Student: The target is the UPF0251 protein SAMN02745220_03821 from Desulfocapsaceae: MSPRPKKQRNCEGSFCGQAYKPTGTPLKDLKQIELHRDELEALRLCDSEGLTQEEAGARMGVSRGTIQRILTVARKKTSTSLARGYAIIFVSDEE

The starting nanobody is: QVQLQESGGGLVQPGGSLRLSCAASGLTSRYYSMSWYRQAPGKERELVATTSTFFGETQYADSVKGRFTISRDNAKNTVSLQMNSLKPEDTAVYYCNLYRFRYGSTDDYWGQGTQVTVSS

This is the structural model for those sequences.
């Protein structure tokens, strides 16, 4: 596994430092996709909570178009991970 | 804990200007947005303007575009709302809001509000 450098970014929240992965395969043997905090939040607001992209933008302080671009990336990451058996990584940090 | 301090409200004649300010303390990261909302008597609270620190974007309600400008001072974690060409329909209590998102949780903080009155 290629080591990532120790994180230089703050990582906050209860999921910080966790991974979602297939059972039965060690993390080191899986391709890993980082899901960033803004990507997870856009998915939560739009796809879990059912907000419109405009409403999600109002909360995250961005345009509807920016939400759409974030969602496009986030949906691809999560769908690819589920379909191909990759690990989804939430970036970790020491606070 | 995040705390918000608002200032700058008051009474102004139509066509006048006011500048609202909101200082945030207790922040630990840049994954948040700061917004101004307003609520007139008998109406629902509505978004006026919002900005994100991480993305550097701003958005405005259609009713204030071209008249209001949201800005921030990152060194002081302060957001301001410059309100020009004020109209009687801008009369409301204006609230500062901070929305912080984290892995697995979110936080929503509100100021106590500051009155803006535009009287003809």
């Amino acid at each position: 596994m290629s080591p990532r450098p120790k994180k230089q970014r703050n990582c906050e929240g209860s999921f910080c430092g966790q991974a979602y992965k297939p059972t039965g395969t060690p993390l080191k043997d899986l391709k890993q996709i980082e899901l960033h905090r803004d990507e997870l939040e856009a998915l939560r607001l739009c796809d879990s909570e059912g907000l419109t992209q405009e409403e999600a933008g109002a909360r995250m302080g961005v345009s509807r178009g920016t939400i759409q671009r974030i969602l496009t990336v986030a949906r691809k990451k999560t769908s690819t991970s589920l379909a191909r058996g990759y690990a989804i990584i939430f970036v970790s940090d020491e606070e | 804990q995040v705390q918000l301090q608002e200032s700058g409200g008051g009474l102004v004649q139509p066509g006048g200007s006011l500048r609202l300010s909101c200082a945030a303390s207790g922040l630990t990261s840049r994954y948040y947005s700061m917004s101004w909302y307003r609520q007139a008597p008998g109406k629902e609270r509505e978004l006026v303007a919002t900005t994100s620190t991480f993305f550097g974007e701003t958005q405005y309600a259609d009713s204030v575009k071209g008249r209001f400008t949201i800005s921030r001072d990152n060194a002081k974690n302060t957001v301001s709302l410059q309100m020009n060409s004020l109209k009687p329909e801008d009369t409301a209590v204006y609230y500062c809001n901070l929305y912080r998102f984290r892995y697995g949780s979110t936080d929503d903080y509100w100021g106590q509000g500051t009155q803006v009155t535009v009287s003809s």

Where do they meet?

Tutor: Numbering each chain sequentially, the site covers the target's helical R37, D38, L40, E41 and R44, its A58 to S63 stretch, strand residue F90, and loops near both ends. Every structure and outcome here comes from computer prediction, with nothing measured in a lab.

Student: What does the first step, S35Y/T51Q in the binder, do?

Tutor: It is predicted to be strongly deleterious. S35 only grazes target A58, and T51 target G61. The variant has no reliable pose, perhaps because there is little room for larger side chains.

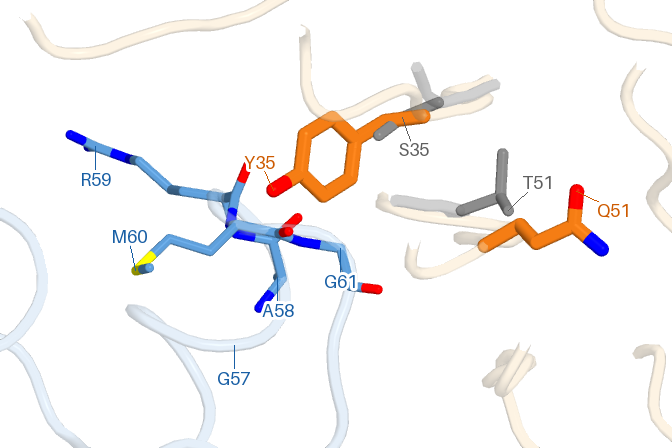
S35Y/T51Q overlaid on the earlier pose near target A58 and G61, with old side chains gray, new ones orange and target residues blue. These views use one predicted model apiece and draw its polar contacts as dashes; the discussion ignores those that don't recur across predictions.

Student: What about S52L/F101Y?

Tutor: The modelled interface deteriorates sharply, leaving no dependable pose. S52 hydrogen-bonds to the backbone of target G61, while F101 lies against target R37, D38, E41 and M60. Leucine may crowd the first spot, or the added hydroxyl may disturb the second.

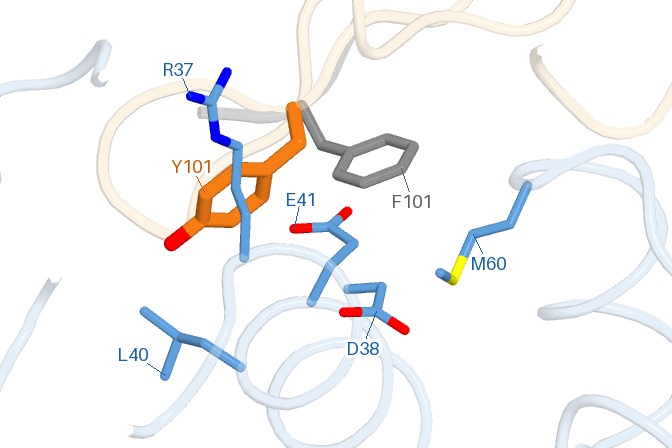
F101Y overlaid on the earlier pose beside target R37, D38, E41 and M60.

Student: And S52H/G104S?

Tutor: This is expected to be a much weaker binder, again without a trustworthy pose. G104 only skims target S14, F15 and L40. Enlarging S52 is the common thread with the previous step, suggesting a tight space, though neither step isolates it.

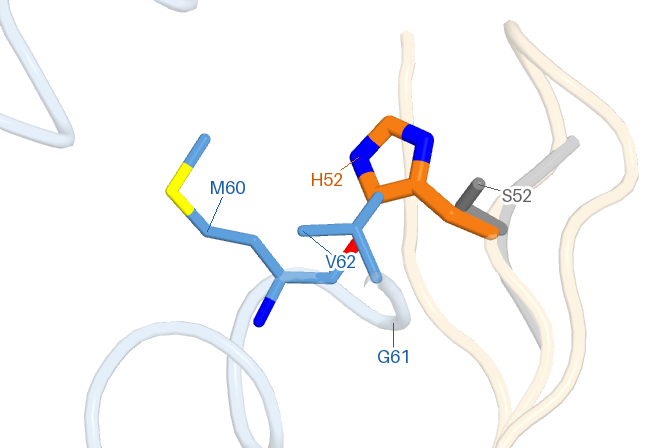
S52H overlaid on the earlier pose near target M60, G61 and V62.

Student: How does F54R/G104F fare?

Tutor: It is predicted to bind better and becomes the running best. F54 has no consistent contact, whereas R54 forms a salt bridge with target D38. F104 reaches target Q18 and F90, covering surface that glycine cannot. Either could drive the gain, which comes despite binder T28 losing its hydrogen bonds.

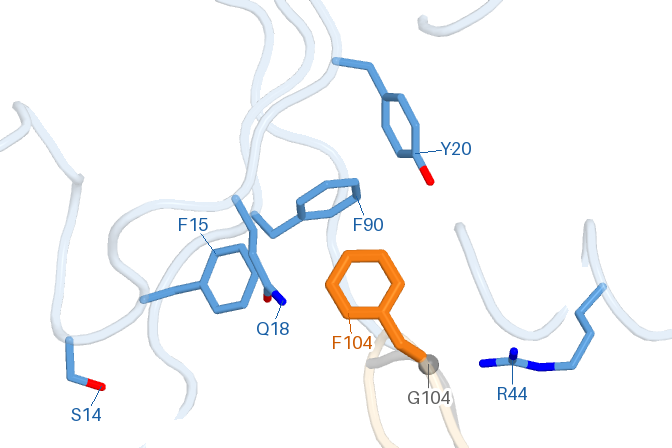
G104F beside target Q18, Y20 and F90.

Student: What follows from Y31F/S105V on that design?

Tutor: The pair is predicted to impair binding. Without its hydroxyl, residue 31 still touches target R37 and D93 but leaves D38, and V105 makes no lasting contact where serine brushes target R44. These charged surroundings may prefer polar groups.

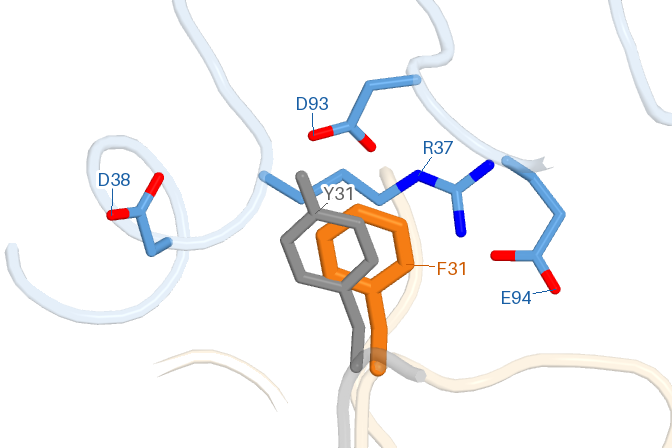
Y31F near target R37, D38 and D93.

Student: And F101W/R102Y?

Tutor: The modelled interface improves, making this the running best. W101 keeps phenylalanine's contacts with target R37, E41 and M60 and adds a hydrogen bond to D38, plausibly through its ring NH. Y102 gives up arginine's backbone bond to target R44 and hardly meets R37, so tryptophan is the likelier contributor, although the two are not separated.

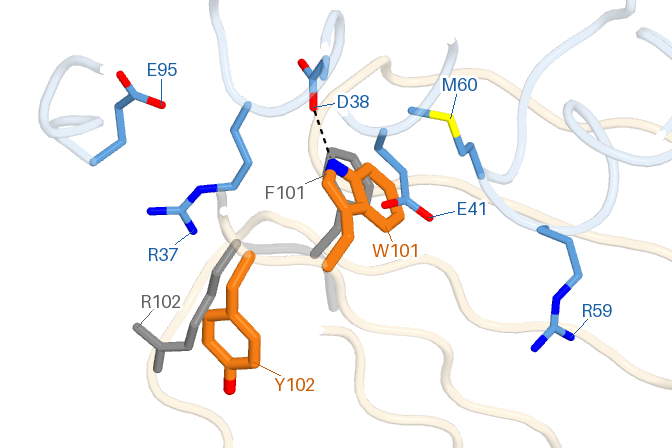
F101W/R102Y with target R37, D38, E41 and M60.

Student: What happens with R30L/W101R?

Tutor: It is predicted to bind far worse, and no convincing pose emerges. Leucine cannot keep R30's salt bridge to target E95. Arginine at 101 trades a broad ring for a positive charge beside target R37, which may also hurt.

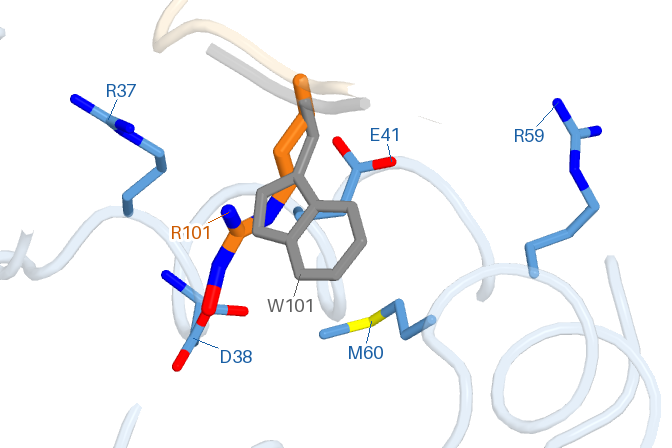
W101R near target R37, D38 and M60.

Student: How about Y99E/F104R?

Tutor: That is predicted to be severely deleterious, with the pose left uncertain. Y99 hydrogen-bonds to target E41 and R44, and glutamate might be repelled by E41. Arginine also seems a poor substitute for F104 against the target's hydrophobic L40 and F90.

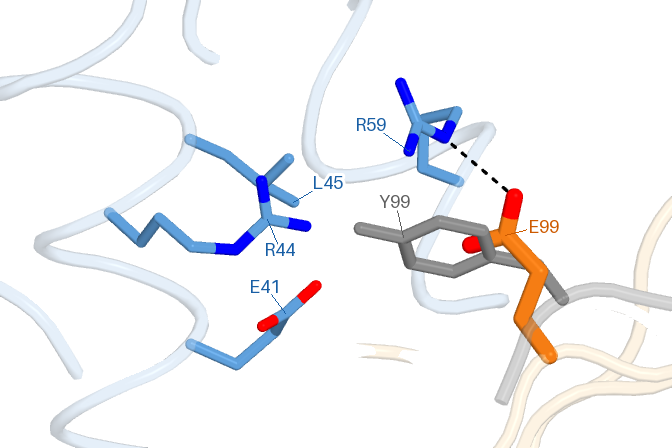
Y99E near target E41, R44 and R59.

Student: What does E57F/W101H do?

Tutor: The modelled interface deteriorates greatly, and the pose moves. F57 rests on target G61, V62 and S63 but loses glutamate's hydrogen bonds to the S63 backbone and T66. H101 retains the bond to target D38, so I suspect position 57, though histidine's smaller ring could matter too.

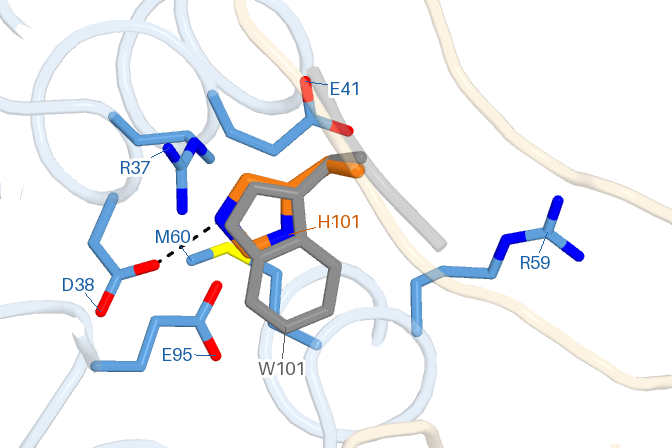
W101H beside target R37, D38, E41 and M60.

Student: And Y31K/E57V?

Tutor: A weaker binder is expected. Y31 lies across target H36, R37, D38 and D93, hydrogen-bonding to H36 and D93, while K31 reaches only E94. V57 drops glutamate's contacts with target V62, S63 and T66, probably being too short and nonpolar.

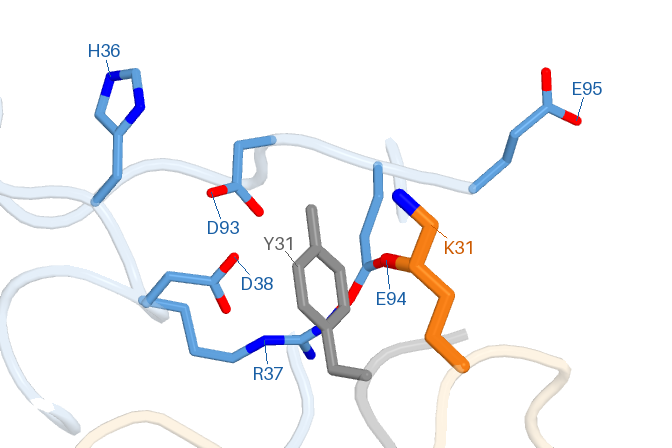
Y31K among target H36, R37, D93 and E94.

Student: What about S52V/Y103L?

Tutor: It is predicted to bind worse. V52 fits against target M60 and G61, so modest growth there still permits a pose. L103 touches target Q18 and F90, but loses tyrosine's packing on H36, R37 and L40 and its hydrogen bonds to the target backbone, a possible source of the cost.

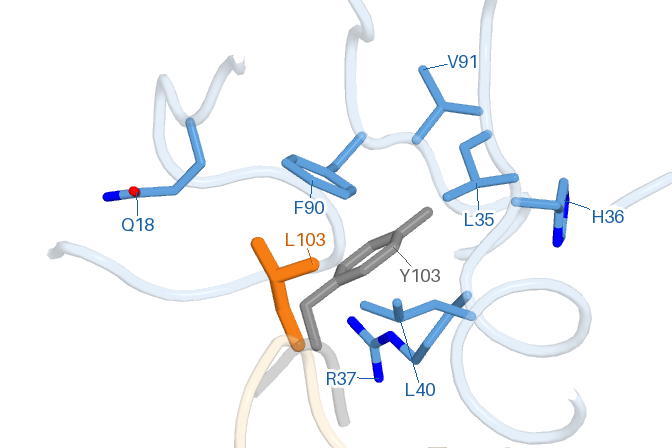
Y103L near target Q18, R37, L40 and F90.

Student: How does R30K/Y103I compare?

Tutor: It is predicted to be beneficial and takes over as the running best. K30 hydrogen-bonds to the backbone of target E94, replacing arginine's contacts with E95. I103 stays on target R37, L40 and F90, and its backbone bonds to R44. Tyrosine's hydroxyl thus appears dispensable, and isoleucine's shape may fit better than leucine's, though their partner substitutions differ.

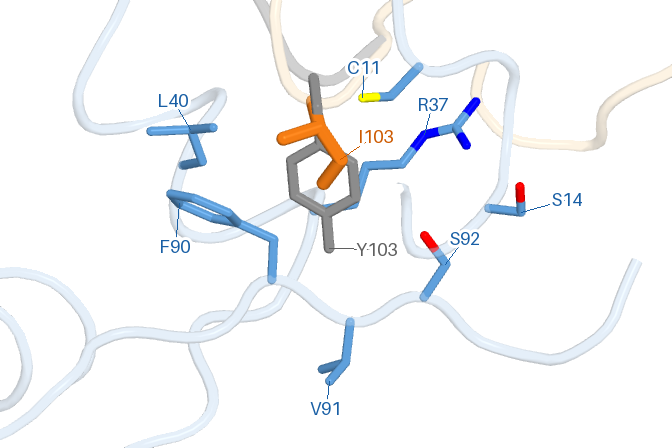
Y103I beside target R37, L40 and F90.

Student: From there, what does S33W/Y99E do?

Tutor: It is predicted to impair binding severely, and no reliable pose is found. S33 hydrogen-bonds to the backbone of target R59 and sits against M60, where tryptophan probably lacks room. Glutamate at 99 again risks repulsion from target E41.

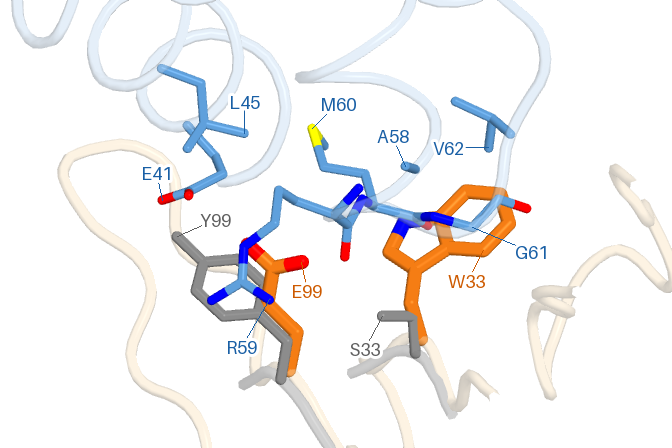
S33W/Y99E overlaid on the earlier pose near target E41, R59 and M60.

Student: And S33Q/F104I?

Tutor: This one is predicted to bind much worse, also with an unresolved pose. Glutamine may overfill serine's place by target R59 and M60, while isoleucine may not reproduce F104's flat contact with target C11, Q18 and F90.

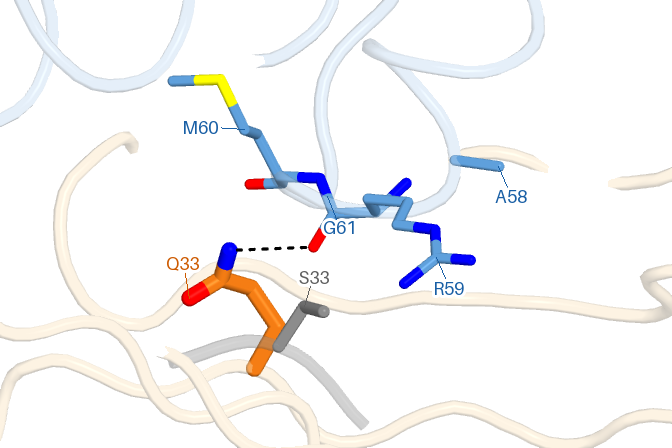
S33Q near target A58, R59 and M60.

Student: What comes of S105G/T106S?

Tutor: The pair is predicted to be neutral, so the running best stays. Residue 105 exchanges a hydrogen bond to target N10 for a backbone bond to R44. Residue 106 leaves target R44 and just grazes E41. Neither original side chain seems essential.

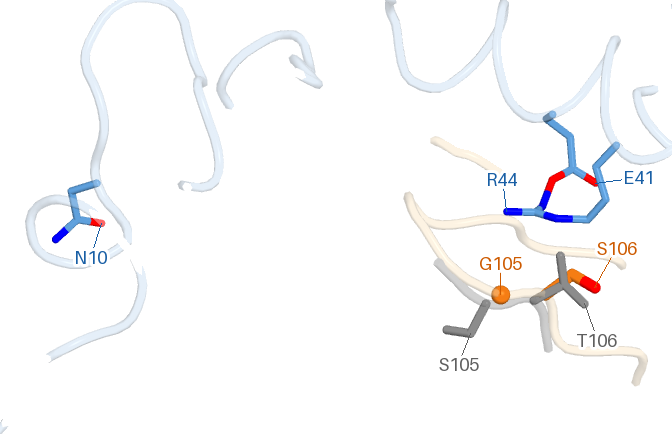
S105G/T106S with target N10, E41 and R44.

Student: How about S29Y/F104N?

Tutor: A far weaker binder is expected. Y29 loses serine's hydrogen bond to target R37 and scarcely reaches E94. N104 hydrogen-bonds to target Q18 but gives up the ring's packing on C11 and F90. Every replacement of F104 so far accompanies a large predicted loss, which suggests the ring matters.

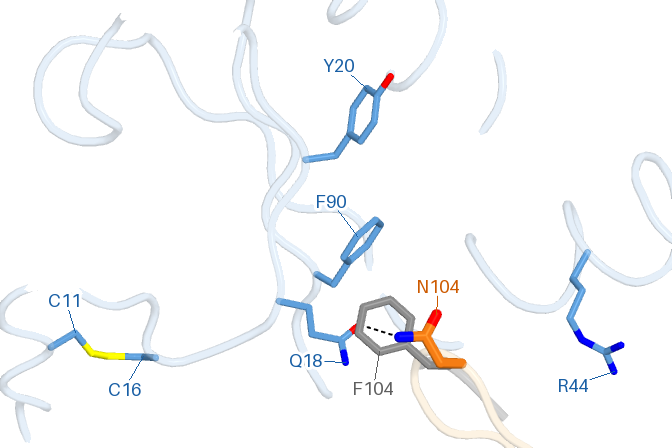
F104N near target C11, Q18 and F90.

Student: And K30H/Y99F?

Tutor: Predicted binding is essentially unchanged, and the running best stands. H30 leans on target E95 instead of bonding to E94. F99 loses the hydrogen bond to target E41 but still packs against E41 and R59, implying that the ring counts for more than the hydroxyl.

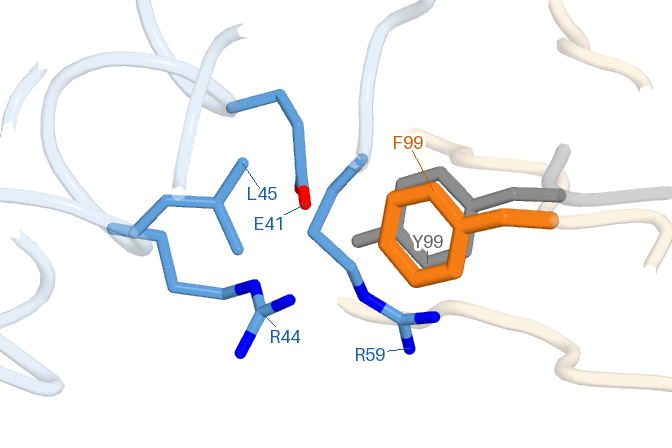
Y99F beside target E41, R44 and R59.

Student: What does W101F/Y102R do?

Tutor: The modelled interface deteriorates with these original residues restored. F101 loses tryptophan's hydrogen bonds to target R37 and D38 and its contact with M60. R102 keeps the backbone bond to target R44 but lacks tyrosine's packing on E12. This supports the earlier pair without dividing the credit.

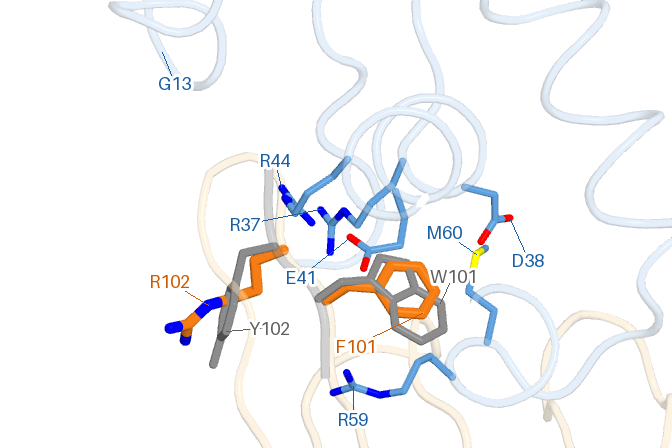
W101F/Y102R with target R37, D38, R44 and M60.

Student: And T28E/S33G?

Tutor: The predicted effect is neutral, so neither is kept. Both threonine and glutamate at 28 merely brush target E95. G33 loses serine's bond to the backbone of target R59, while binder S35 gains one to target A58. Smallness seems to matter more at 33 than that particular bond.

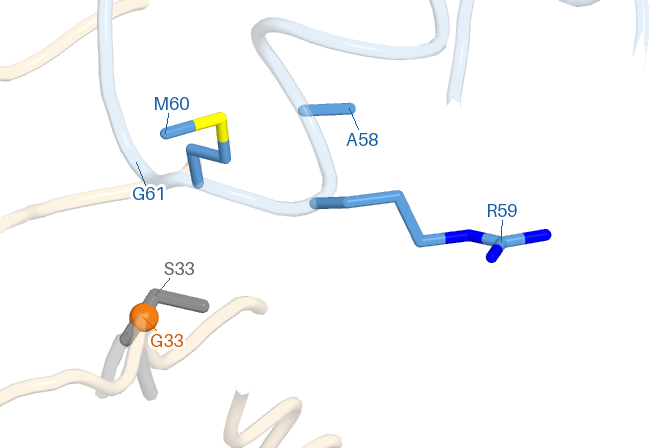
S33G near target A58, R59 and M60.

Student: Which design is best overall?

Tutor: The one carrying R30K/F54R/F101W/R102Y/Y103I/G104F. It is predicted to bind far better than the start, with a confidently modelled interface. Its sequence is: QVQLQESGGGLVQPGGSLRLSCAASGLTSKYYSMSWYRQAPGKERELVATTSTRFGETQYADSVKGRFTISRDNAKNTVSLQMNSLKPEDTAVYYCNLYRWYIFSTDDYWGQGTQVTVSS

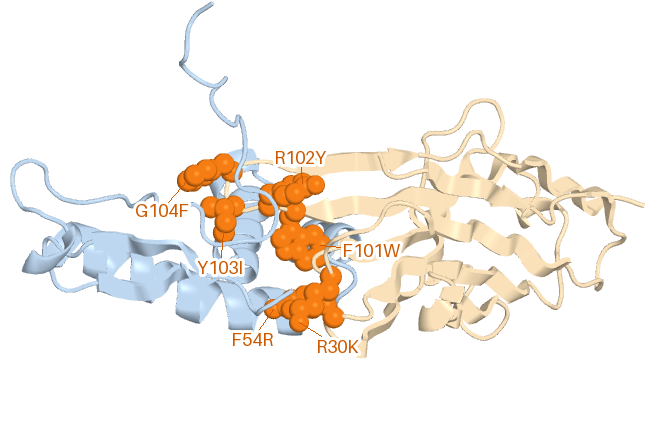
The final complex, with the target pale blue, the binder pale orange and side chains that differ from the start as orange spheres.

Student: So what does this target want from a binder?

Tutor: The predictions favor an aromatic and hydrophobic CDR3: a ring at 99 against target E41 and R59, tryptophan at 101 touching M60 and bonding to D38, and I103 and F104 covering the patch around L40 and F90. The preferred design also has tyrosine at 102.

Around that core they favor matched polar groups: binder R54 pairing with target D38 and D93, E57 bonding to target S63 and T66, and Y31 spanning target H36 to D38 and reaching D93. Binder positions 33 and 52, close to the target's R59 to G61 backbone, are best kept small, while 28, 105 and 106 look more tolerant.

They disfavor bulk at binder positions 33 and 52, and possibly 35 or 51, along with glutamate at 99, hydrophobic replacements for E57, and removal of the rings at 31, 101 or 104. Because the substitutions come in pairs, each single-position preference remains an inference.